Substitutions in a minibinder against an ECF sigma factor

The target is an RNA polymerase sigma-70 factor of the ECF subfamily, from Bacillaceae: MKGGVKMTDEELVQAILDGDDEAMKELHGRYVHGIFQYLYIQMNDYHDAQELLQDVMHKAARKLATFKGDSTFKTWLFAIAKYAVIDYYRTRNKKRRSTAVEDSTLEEVAESGESAERTVMRQMETESVMTTISNLPESYRDVLHLRFVEGFSIKETAKVMGKTSMSVKALQKRARAELVDRMGNEVTAYE

The starting design is a minibinder of 65 residues: EKKSFRKIIKKIIKFLLKLLARSEASDKKSSKHSQFQFFFLTYLLIILINELRDDDDDDDDDDDD

Computed backbone of the complex, before any changes:
């Protein structure tokens, strides 16, 4: 793509199917960061999100020839990511529920000595916000991210989530109310 | 109701902006953990700002109230 005009996603897909490796790099670069953000919000675990990102991008590449253009490429790609998140939670719920190991890894980096009490209190505000988001039901985090961070329409969100538009509207309303309620409690705690 | 809900959202946004200002001023740790804390705060701001905009948005998807 020359400096001022970019190829569309659909043009890049066709070029990739015709053997253009530079088109693959361009398409990958467009979406790798956004897919990682989506996975990380859902998992709150950097290592798992990074691992799942590789799986998602690999699956997308293998399935690229099956993309028919019935939806945008972005919608199609996020559907693949959505199923990866579902599989992650199904596997995690079966294996174990302890997350202390992942927390202690991150906490190890943050140790600071005798001011630990004050350091912990300052970190609590930010970590409390992160915990609040992580404690939302999976479907709530999903719909909020797709609608408001990725900017998908109600119809596109429905397609990614495998739900009706009416179901997405209802889910979104509940998810926003719950987020605001929990965050309102956080704000009150620190005023 | 709607006015009270929007007031709460605005309070949450102000709170998050304070947290972001503290995080940005801190030169401690350019660790991946700190970068993702900044990401989470920014992410939440985007959601809440879009919630306020939905009342003024005439998009074709019939935005929430």
């Amino acid at each position: 793509m020359k400096g001022g005009v970019k190829m569309t996603d659909e043009e890049l897909v066709q070029a990739i199917l015709d053997g253009d490796d530079e088109a693959m790099k361009e398409l990958h670069g467009r979406y790798v960061h956004g897919i990682f953000q989506y996975l990380y919000i859902q998992m709150n675990d950097y290592h798992d999100a990074q691992e799942l990102l590789q799986d998602v991008m690999h699956k997308a590449a293998r399935k690229l020839a099956t993309f028919k253009g019935d939806s945008t490429f972005k919608t199609w790609l996020f559907a693949i990511a959505k199923y990866a998140v579902i599989d992650y939670y199904r596997t995690r719920n079966k294996k174990r529920r302890s997350t202390a190991v992942e927390d202690s890894t991150l906490e190890e980096v943050a140790e600071s000595g005798e001011s630990a009490e004050r350091t912990v209190m300052r970190q609590m505000e930010t970590e409390s916000v992160m915990t609040t988001i992580s404690n939302l039901p999976e479907s709530y985090r999903d719909v909020l991210h797709l609608r408001f961070v990725e900017g998908f329409s109600i119809k596109e969100t429905a397609k990614v989530m495998g739900k009706t538009s009416m179901s997405v509207k209802a889910l979104q309303k509940r998810a926003r109310a719950e987020l605001v309620d929990r965050m309102g409690n956080e704000v009150t705690a620190y005023e | 109701e709607k006015k009270s809900f929007r007031k709460i959202i605005k309070k949450i946004i102000k709170f998050l902006l304070k947290l972001l200002a503290r995080s940005e001023a801190s030169d401690k740790k350019s660790s991946k953990h700190s970068q993702f804390q900044f990401f989470f705060l920014t992410y939440l701001l985007i959601i809440l700002i879009n919630e306020l905009r939905d009342d003024d948005d005439d998009d074709d998807d019939d935005d929430d109230d």

The site is mostly helical and draws on target residues 37 to 41, 126 to 133, 144 to 149 and 172 to 191. All structures and outcomes here are computed, and none has been tested by experiment. Every substitution is in the binder, and each variant is compared with the template, the best design so far. The first template is the starting design, which has no reliable modelled position on the target.

1. What happens when isoleucine 12 is changed to methionine and aspartate 64 to leucine? Result: Predicted affinity is lower. Helix 1 trades a branched side chain for a flexible one, and the acidic tail loses a charge. Neither design docks convincingly, so contacts cannot explain the drop.

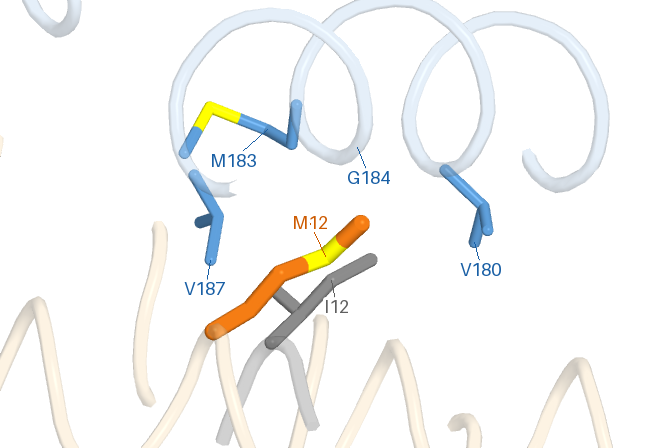
Isoleucine 12 to methionine near target Val180, Met183 and Val187, with the old side chain gray, the new one orange and target residues blue. Throughout, dashed lines are the polar contacts of just the one model drawn; the description keeps to bonds found in a majority of the models.

2. What is the effect of isoleucine 8 to glutamine, glutamine 37 to lysine and phenylalanine 40 to methionine? Result: Predicted affinity is about the same. The model does now place the binder, with Gln8 against target Val180, Lys37 against target Thr126 and Met130, and Met40 against target Ile41 and Ile133. These contacts bring no clear advantage, and the template stays.

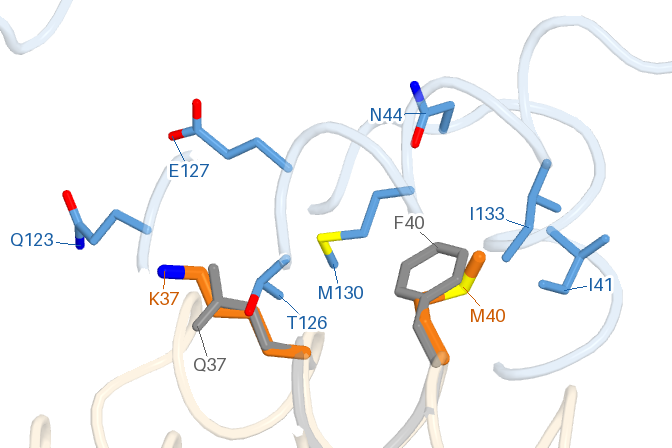
Phenylalanine 40 to methionine and glutamine 37 to lysine, with target Ile41, Thr126, Met130 and Ile133.

3. How does the binder fare with lysine 11 to methionine, isoleucine 12 to tyrosine and lysine 29 to arginine? Result: The set is predicted to impair binding. Helix 1 loses a charge and gains a ring, while the loop stays positive at 29. Both variants replacing Ile12 fare worse, but neither isolates it or offers trustworthy contacts.

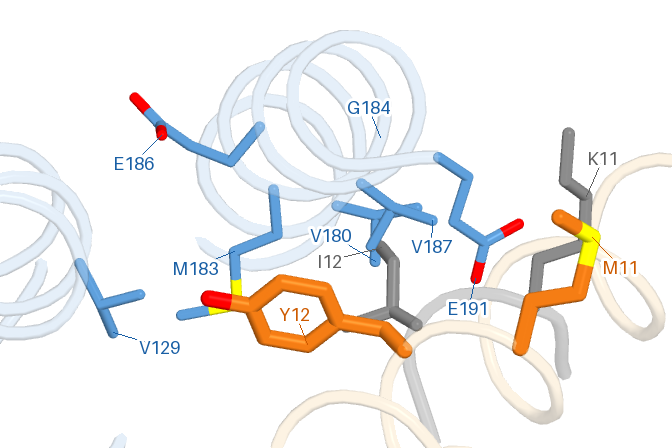
Isoleucine 12 to tyrosine and lysine 11 to methionine, with target Val180, Met183 and Val187.

4. What follows from phenylalanine 40 to tyrosine, isoleucine 47 to phenylalanine and glutamate 51 to tryptophan? Result: There is no clear predicted gain or loss. Helix 2 becomes bulkier and more aromatic, yet the binder's placement remains uncertain.

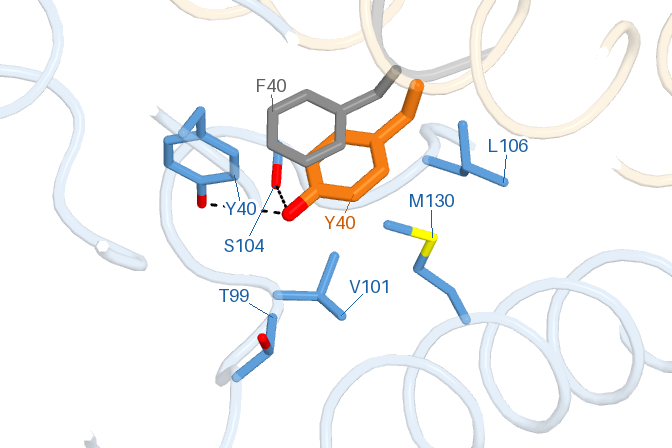
Phenylalanine 40 to tyrosine near target Tyr40 and Met130, with the old binder superimposed on the new pose.

5. Do arginine 22 to glutamate and phenylalanine 36 to methionine make a difference? Result: Expected affinity holds level. Reversing a charge in helix 1 and removing a ring from helix 2 still leaves no well-defined complex, so the starting design remains the template.

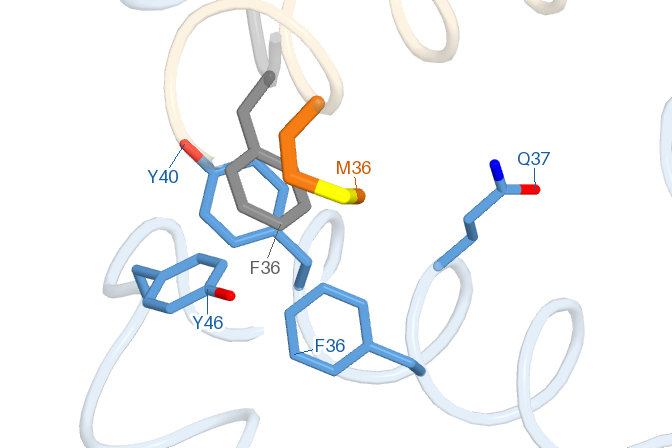
Phenylalanine 36 to methionine, with target Phe36, Gln37, Tyr40 and Tyr46.

6. What comes of phenylalanine 5 to tyrosine, lysine 11 to arginine and aspartate 63 to glycine? Result: The combination is expected to enhance affinity, and it becomes the template. The binder now has a credible position. Tyr5, in the opening loop, lies against target Val180, and Arg11 in helix 1 against target Val187, while Gly63 makes no lasting contact. A ring and the hydrocarbon stem of arginine can both cover a valine, though no single substitution can be credited.

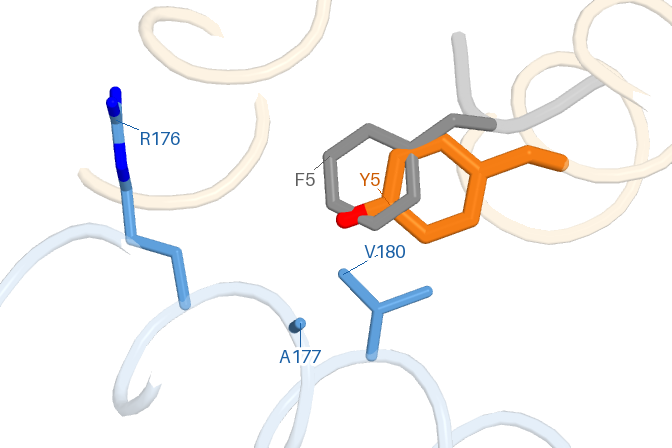
Phenylalanine 5 to tyrosine, with target Arg176, Ala177 and Val180.

7. How do isoleucine 9 to leucine and leucine 44 to lysine affect the complex? Result: The modelled interaction gets much weaker. In the template, Ile9 touches target Val180, and Leu44 in helix 2 rests on target Ile133 and Leu179. The variant has no dependable placement. A charge pushed into this hydrophobic patch is the likelier cause, although Leu9 may contribute.

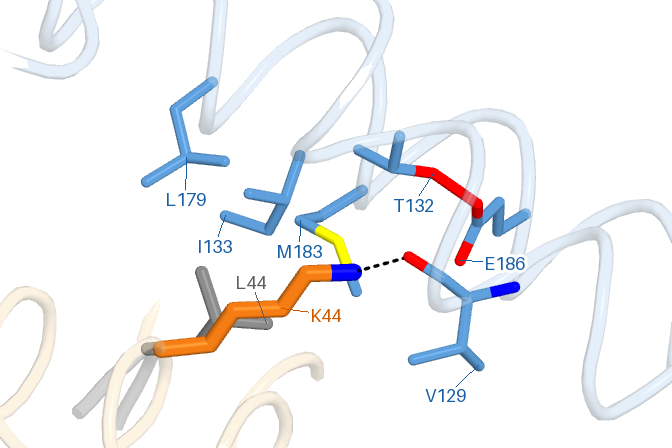
Leucine 44 to lysine, with target Val129, Ile133, Leu179 and Met183.

8. What happens with leucine 48 to phenylalanine and glutamate 51 to methionine? Result: There is a large predicted gain, and both substitutions enter the template. Leu48 only grazed target Leu179 and Val180, whereas Phe48 sits against target Leu179 and Met183. Glu51 formed a salt bridge with target Arg176. Met51 gives this up but still lies along the arginine, adds a hydrogen bond involving the backbone, and reaches target Phe148. The binder shifts, so that Ile8 takes over from Ile9 and Ile12 on target Val180, and Phe39 meets target Tyr40. Fuller hydrophobic coverage by helix 2 probably outweighs the lost charge pair.

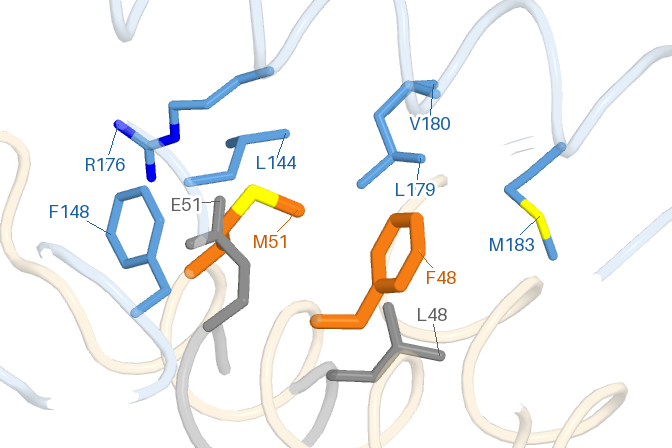
Glutamate 51 to methionine and leucine 48 to phenylalanine among target Phe148, Arg176, Leu179 and Met183, with the old binder superimposed on the new pose.

9. What is the effect of leucine 44 to isoleucine and aspartate 64 to tryptophan? Result: Predicted affinity is essentially unchanged, and the template stays. Ile44 keeps target Ile133 and Met183 but loses Leu179, while a shift brings binder Phe48 onto target Val180. Position 64 remains outside the interface. Position 44 seems to tolerate a new shape if the side chain stays hydrophobic.

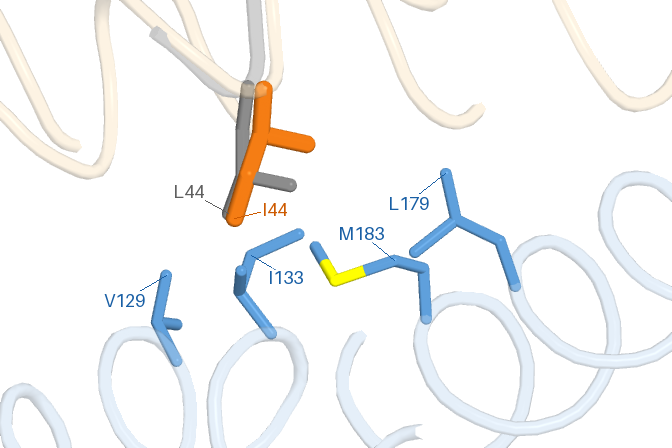
Leucine 44 to isoleucine, with target Ile133, Leu179 and Met183.

10. How does the binder respond to serine 30 to proline, tyrosine 43 to tryptophan and isoleucine 47 to leucine? Result: The set is expected to reduce affinity. Tyr43 lay among target Gln37, Ile41, Ile133, His145 and Val149, hydrogen bonding to the histidine. Trp43 keeps that bond but loses Gln37 and Ile133. Leu47 extends beyond target Val149 to Leu144, Phe148 and Leu179, and binder Lys7 gains a salt bridge with target Glu191, while Ile12 leaves target Met183. The larger ring may fit poorly, or Pro30 may strain its loop away from the interface.

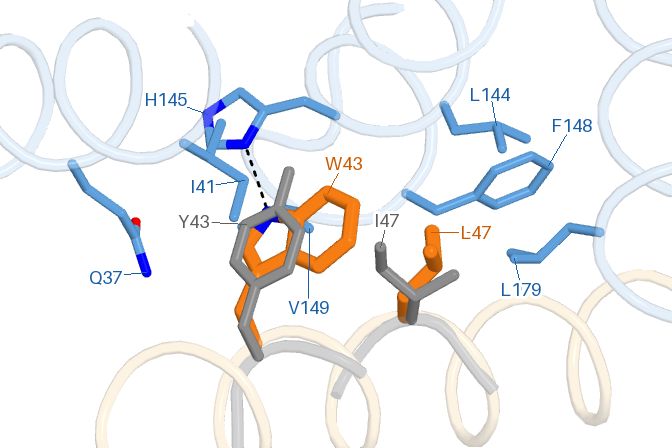
Tyrosine 43 to tryptophan and isoleucine 47 to leucine, with target Ile41, His145, Phe148 and Val149.

11. What follows from serine 26 to asparagine and methionine 51 to aspartate? Result: The pair brings a predicted loss. Loop position 26 has no stable contact in either design. Asp51 forms a salt bridge with target Arg176 but gives up methionine's packing on Arg176 and Phe148, along with the backbone hydrogen bond. The binder shifts, rearranging the contacts of helix 1. As in variant 8, a long nonpolar side chain appears to suit position 51 better than an acid.

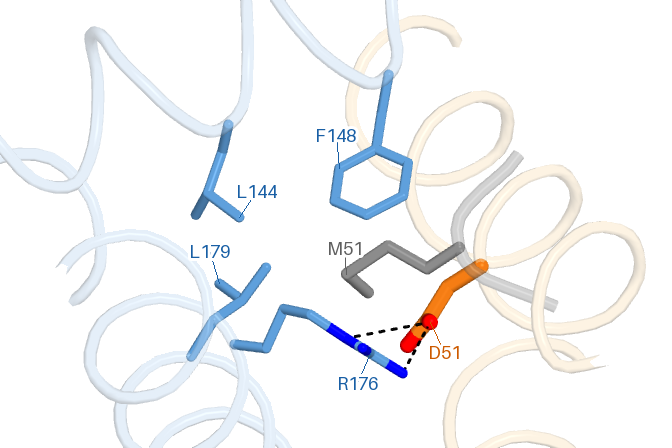
Methionine 51 to aspartate, with target Phe148, Arg176 and Leu179.

12. Do leucine 41 to methionine and aspartate 64 to tryptophan alter the picture? Result: The modelled interaction is about as strong as before, and neither is kept. Met41 in helix 2 touches target Val129 just as leucine did, consistent with their similar size and nonpolar character. Trp64 again finds no steady partner.

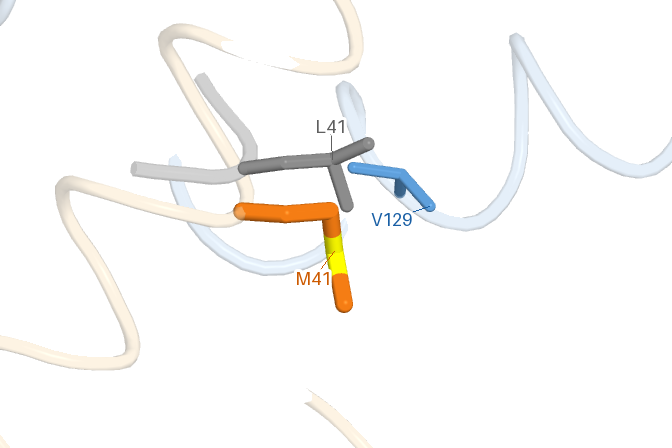
Leucine 41 to methionine, with target Val129.

13. What comes of tyrosine 43 to phenylalanine and aspartate 65 to arginine? Result: Predicted affinity is much lower. Phe43 still meets target Ile41, His145 and Val149, but without a hydroxyl it loses the hydrogen bond to His145, and it also leaves Gln37 and Ile133. A new salt bridge from binder Lys18 to target Glu125 does not compensate. Since position 65 makes no lasting contact, the missing hydroxyl is the likelier cause.

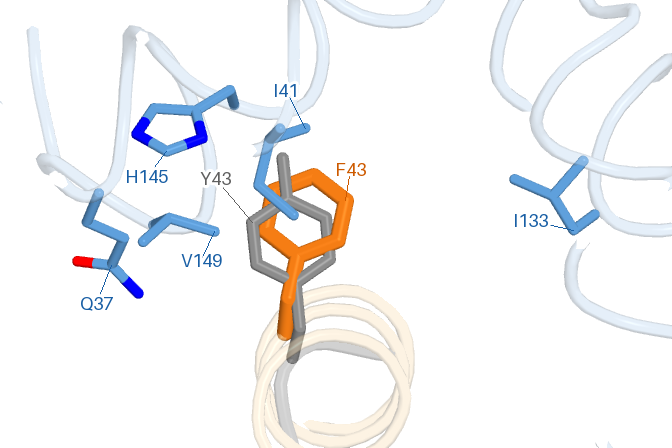
Tyrosine 43 to phenylalanine, with target Gln37, Ile41, Ile133, His145 and Val149.

14. How do isoleucine 8 to proline and phenylalanine 36 to glutamate affect the complex? Result: They are predicted to improve binding, and both join the template. Phe36 in helix 2 only brushed target Tyr40, whereas Glu36 hydrogen bonds to it. Ile8 rested on target Val180 and Met183, and Pro8 hardly reaches Val180. However, the binder shifts, returning Ile9 and Ile12 to that valine and bringing Tyr5 to target Ala177, while Leu44 leaves target Met183. The new bond, the reseating of helix 1, or both may account for the gain.

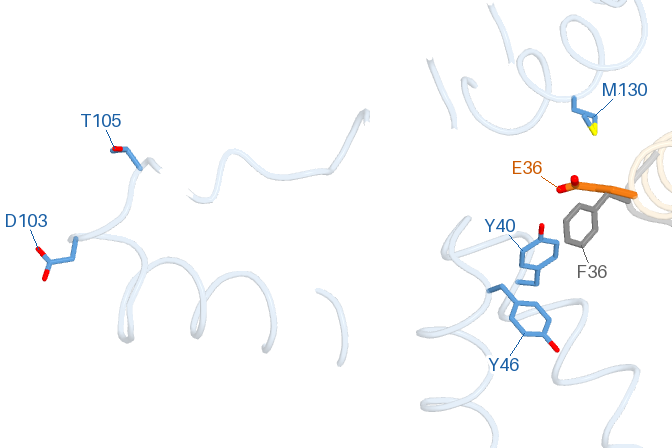
Phenylalanine 36 to glutamate, with target Tyr40, Tyr46 and Met130.

15. What happens with phenylalanine 39 to alanine, tyrosine 43 to phenylalanine and aspartate 55 to asparagine? Result: The modelled interaction gets weaker. Ala39 loses the ring's contacts with target Gln37 and Tyr40, and neutral Asn55 loses the salt bridge to target Arg176. Phe43 keeps its neighbors but cannot hydrogen bond to target His145. The losses cannot be separated, though the outcome agrees with variant 13 on the likely value of the hydroxyl.

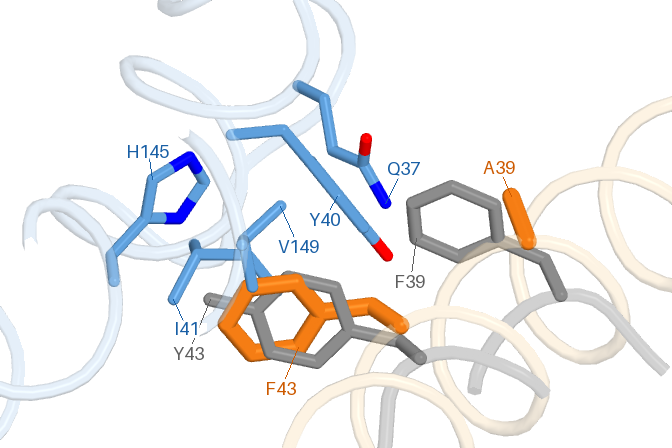
Tyrosine 43 to phenylalanine and phenylalanine 39 to alanine, with target Gln37, Tyr40, Ile41 and His145.

16. What is the effect of tyrosine 5 to arginine, histidine 33 to lysine and aspartate 55 to valine? Result: Predicted affinity stays about level, so the template is retained. Lys33 keeps histidine's contact with target Glu127 and adds a salt bridge, while Val55 loses the one to target Arg176. Arg5 gives up tyrosine's packing on target Arg176, Ala177 and Val180 and puts a like charge near Arg176. Gains and losses may cancel, or each may be small.

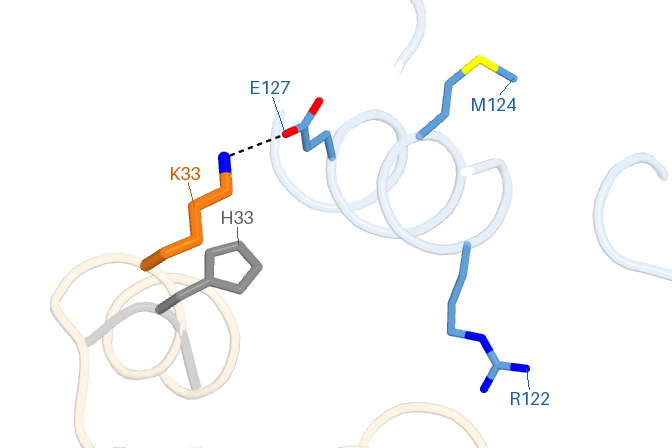
Histidine 33 to lysine, with target Arg122, Met124 and Glu127.

17. How does the binder fare with tyrosine 5 to arginine and aspartate 60 to glutamate? Result: No appreciable change in affinity is predicted. Arg5 again trades tyrosine's packing for a positive charge beside target Arg176, and position 60 stays off the interface. With no new salt bridge to mask a cost, this suggests that the ring at position 5 matters little in this template.

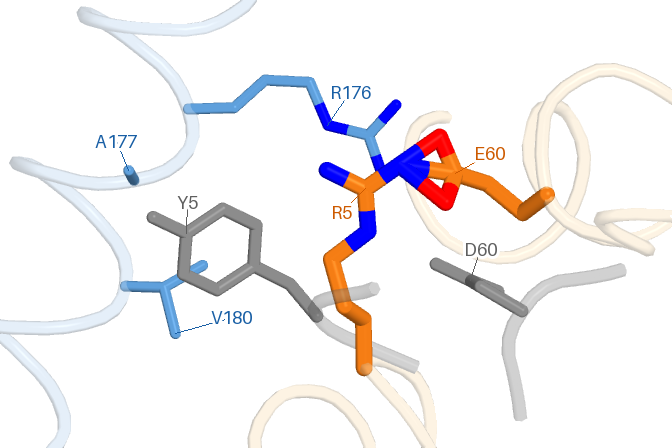
Tyrosine 5 to arginine and aspartate 60 to glutamate, with target Arg176, Ala177 and Val180.

The best design is variant 14, which also carries the substitutions of variants 6 and 8. Its modelled interface is well defined, and its predicted affinity is far higher than at the start: EKKSYRKPIKRIIKFLLKLLARSEASDKKSSKHSQEQFFFLTYLLIIFINMLRDDDDDDDDDGDD

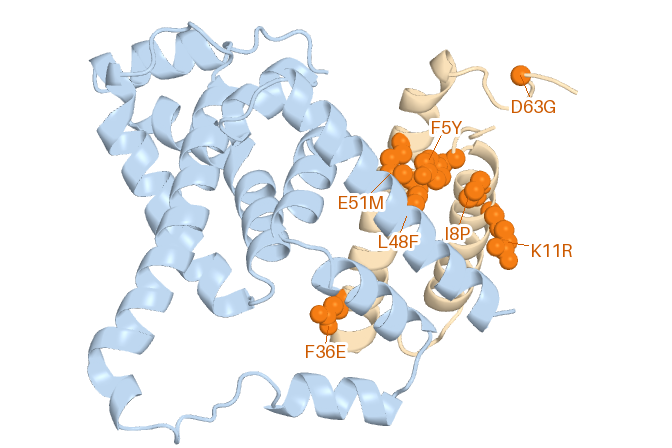
The whole final complex, with the target pale blue, the binder pale orange and side chains that differ from the start as orange spheres.

What does this target want from a binder? The predictions favor a largely hydrophobic face on two helices. In helix 2, they favor leucine or isoleucine at 44 against target Ile133, and phenylalanine at 48 over target Leu179, Val180 and Met183, together with methionine at 51 along target Phe148 and Arg176. In helix 1, Ile9, Ile12, Phe15 and Leu16 cover the stretch from target Val180 to Tyr190, with Arg11 against target Val187.

Among polar contacts, the best supported is binder Tyr43, whose ring fits between target Ile41 and Val149 while its hydroxyl bonds to target His145. Binder Glu36 bonding to target Tyr40 is also favored, though it is tested only alongside Pro8. Binder Asp54 and Asp55 pair with target Arg147 and Arg176, but Asp55 can be replaced in one variant without a predicted net cost.

The predictions argue against a charge at binder position 44, an acid at 51, and phenylalanine or tryptophan at 43, although each comes with other substitutions. Positions 5 and 41 appear tolerant, and the tail positions tried make no steady contact with the target.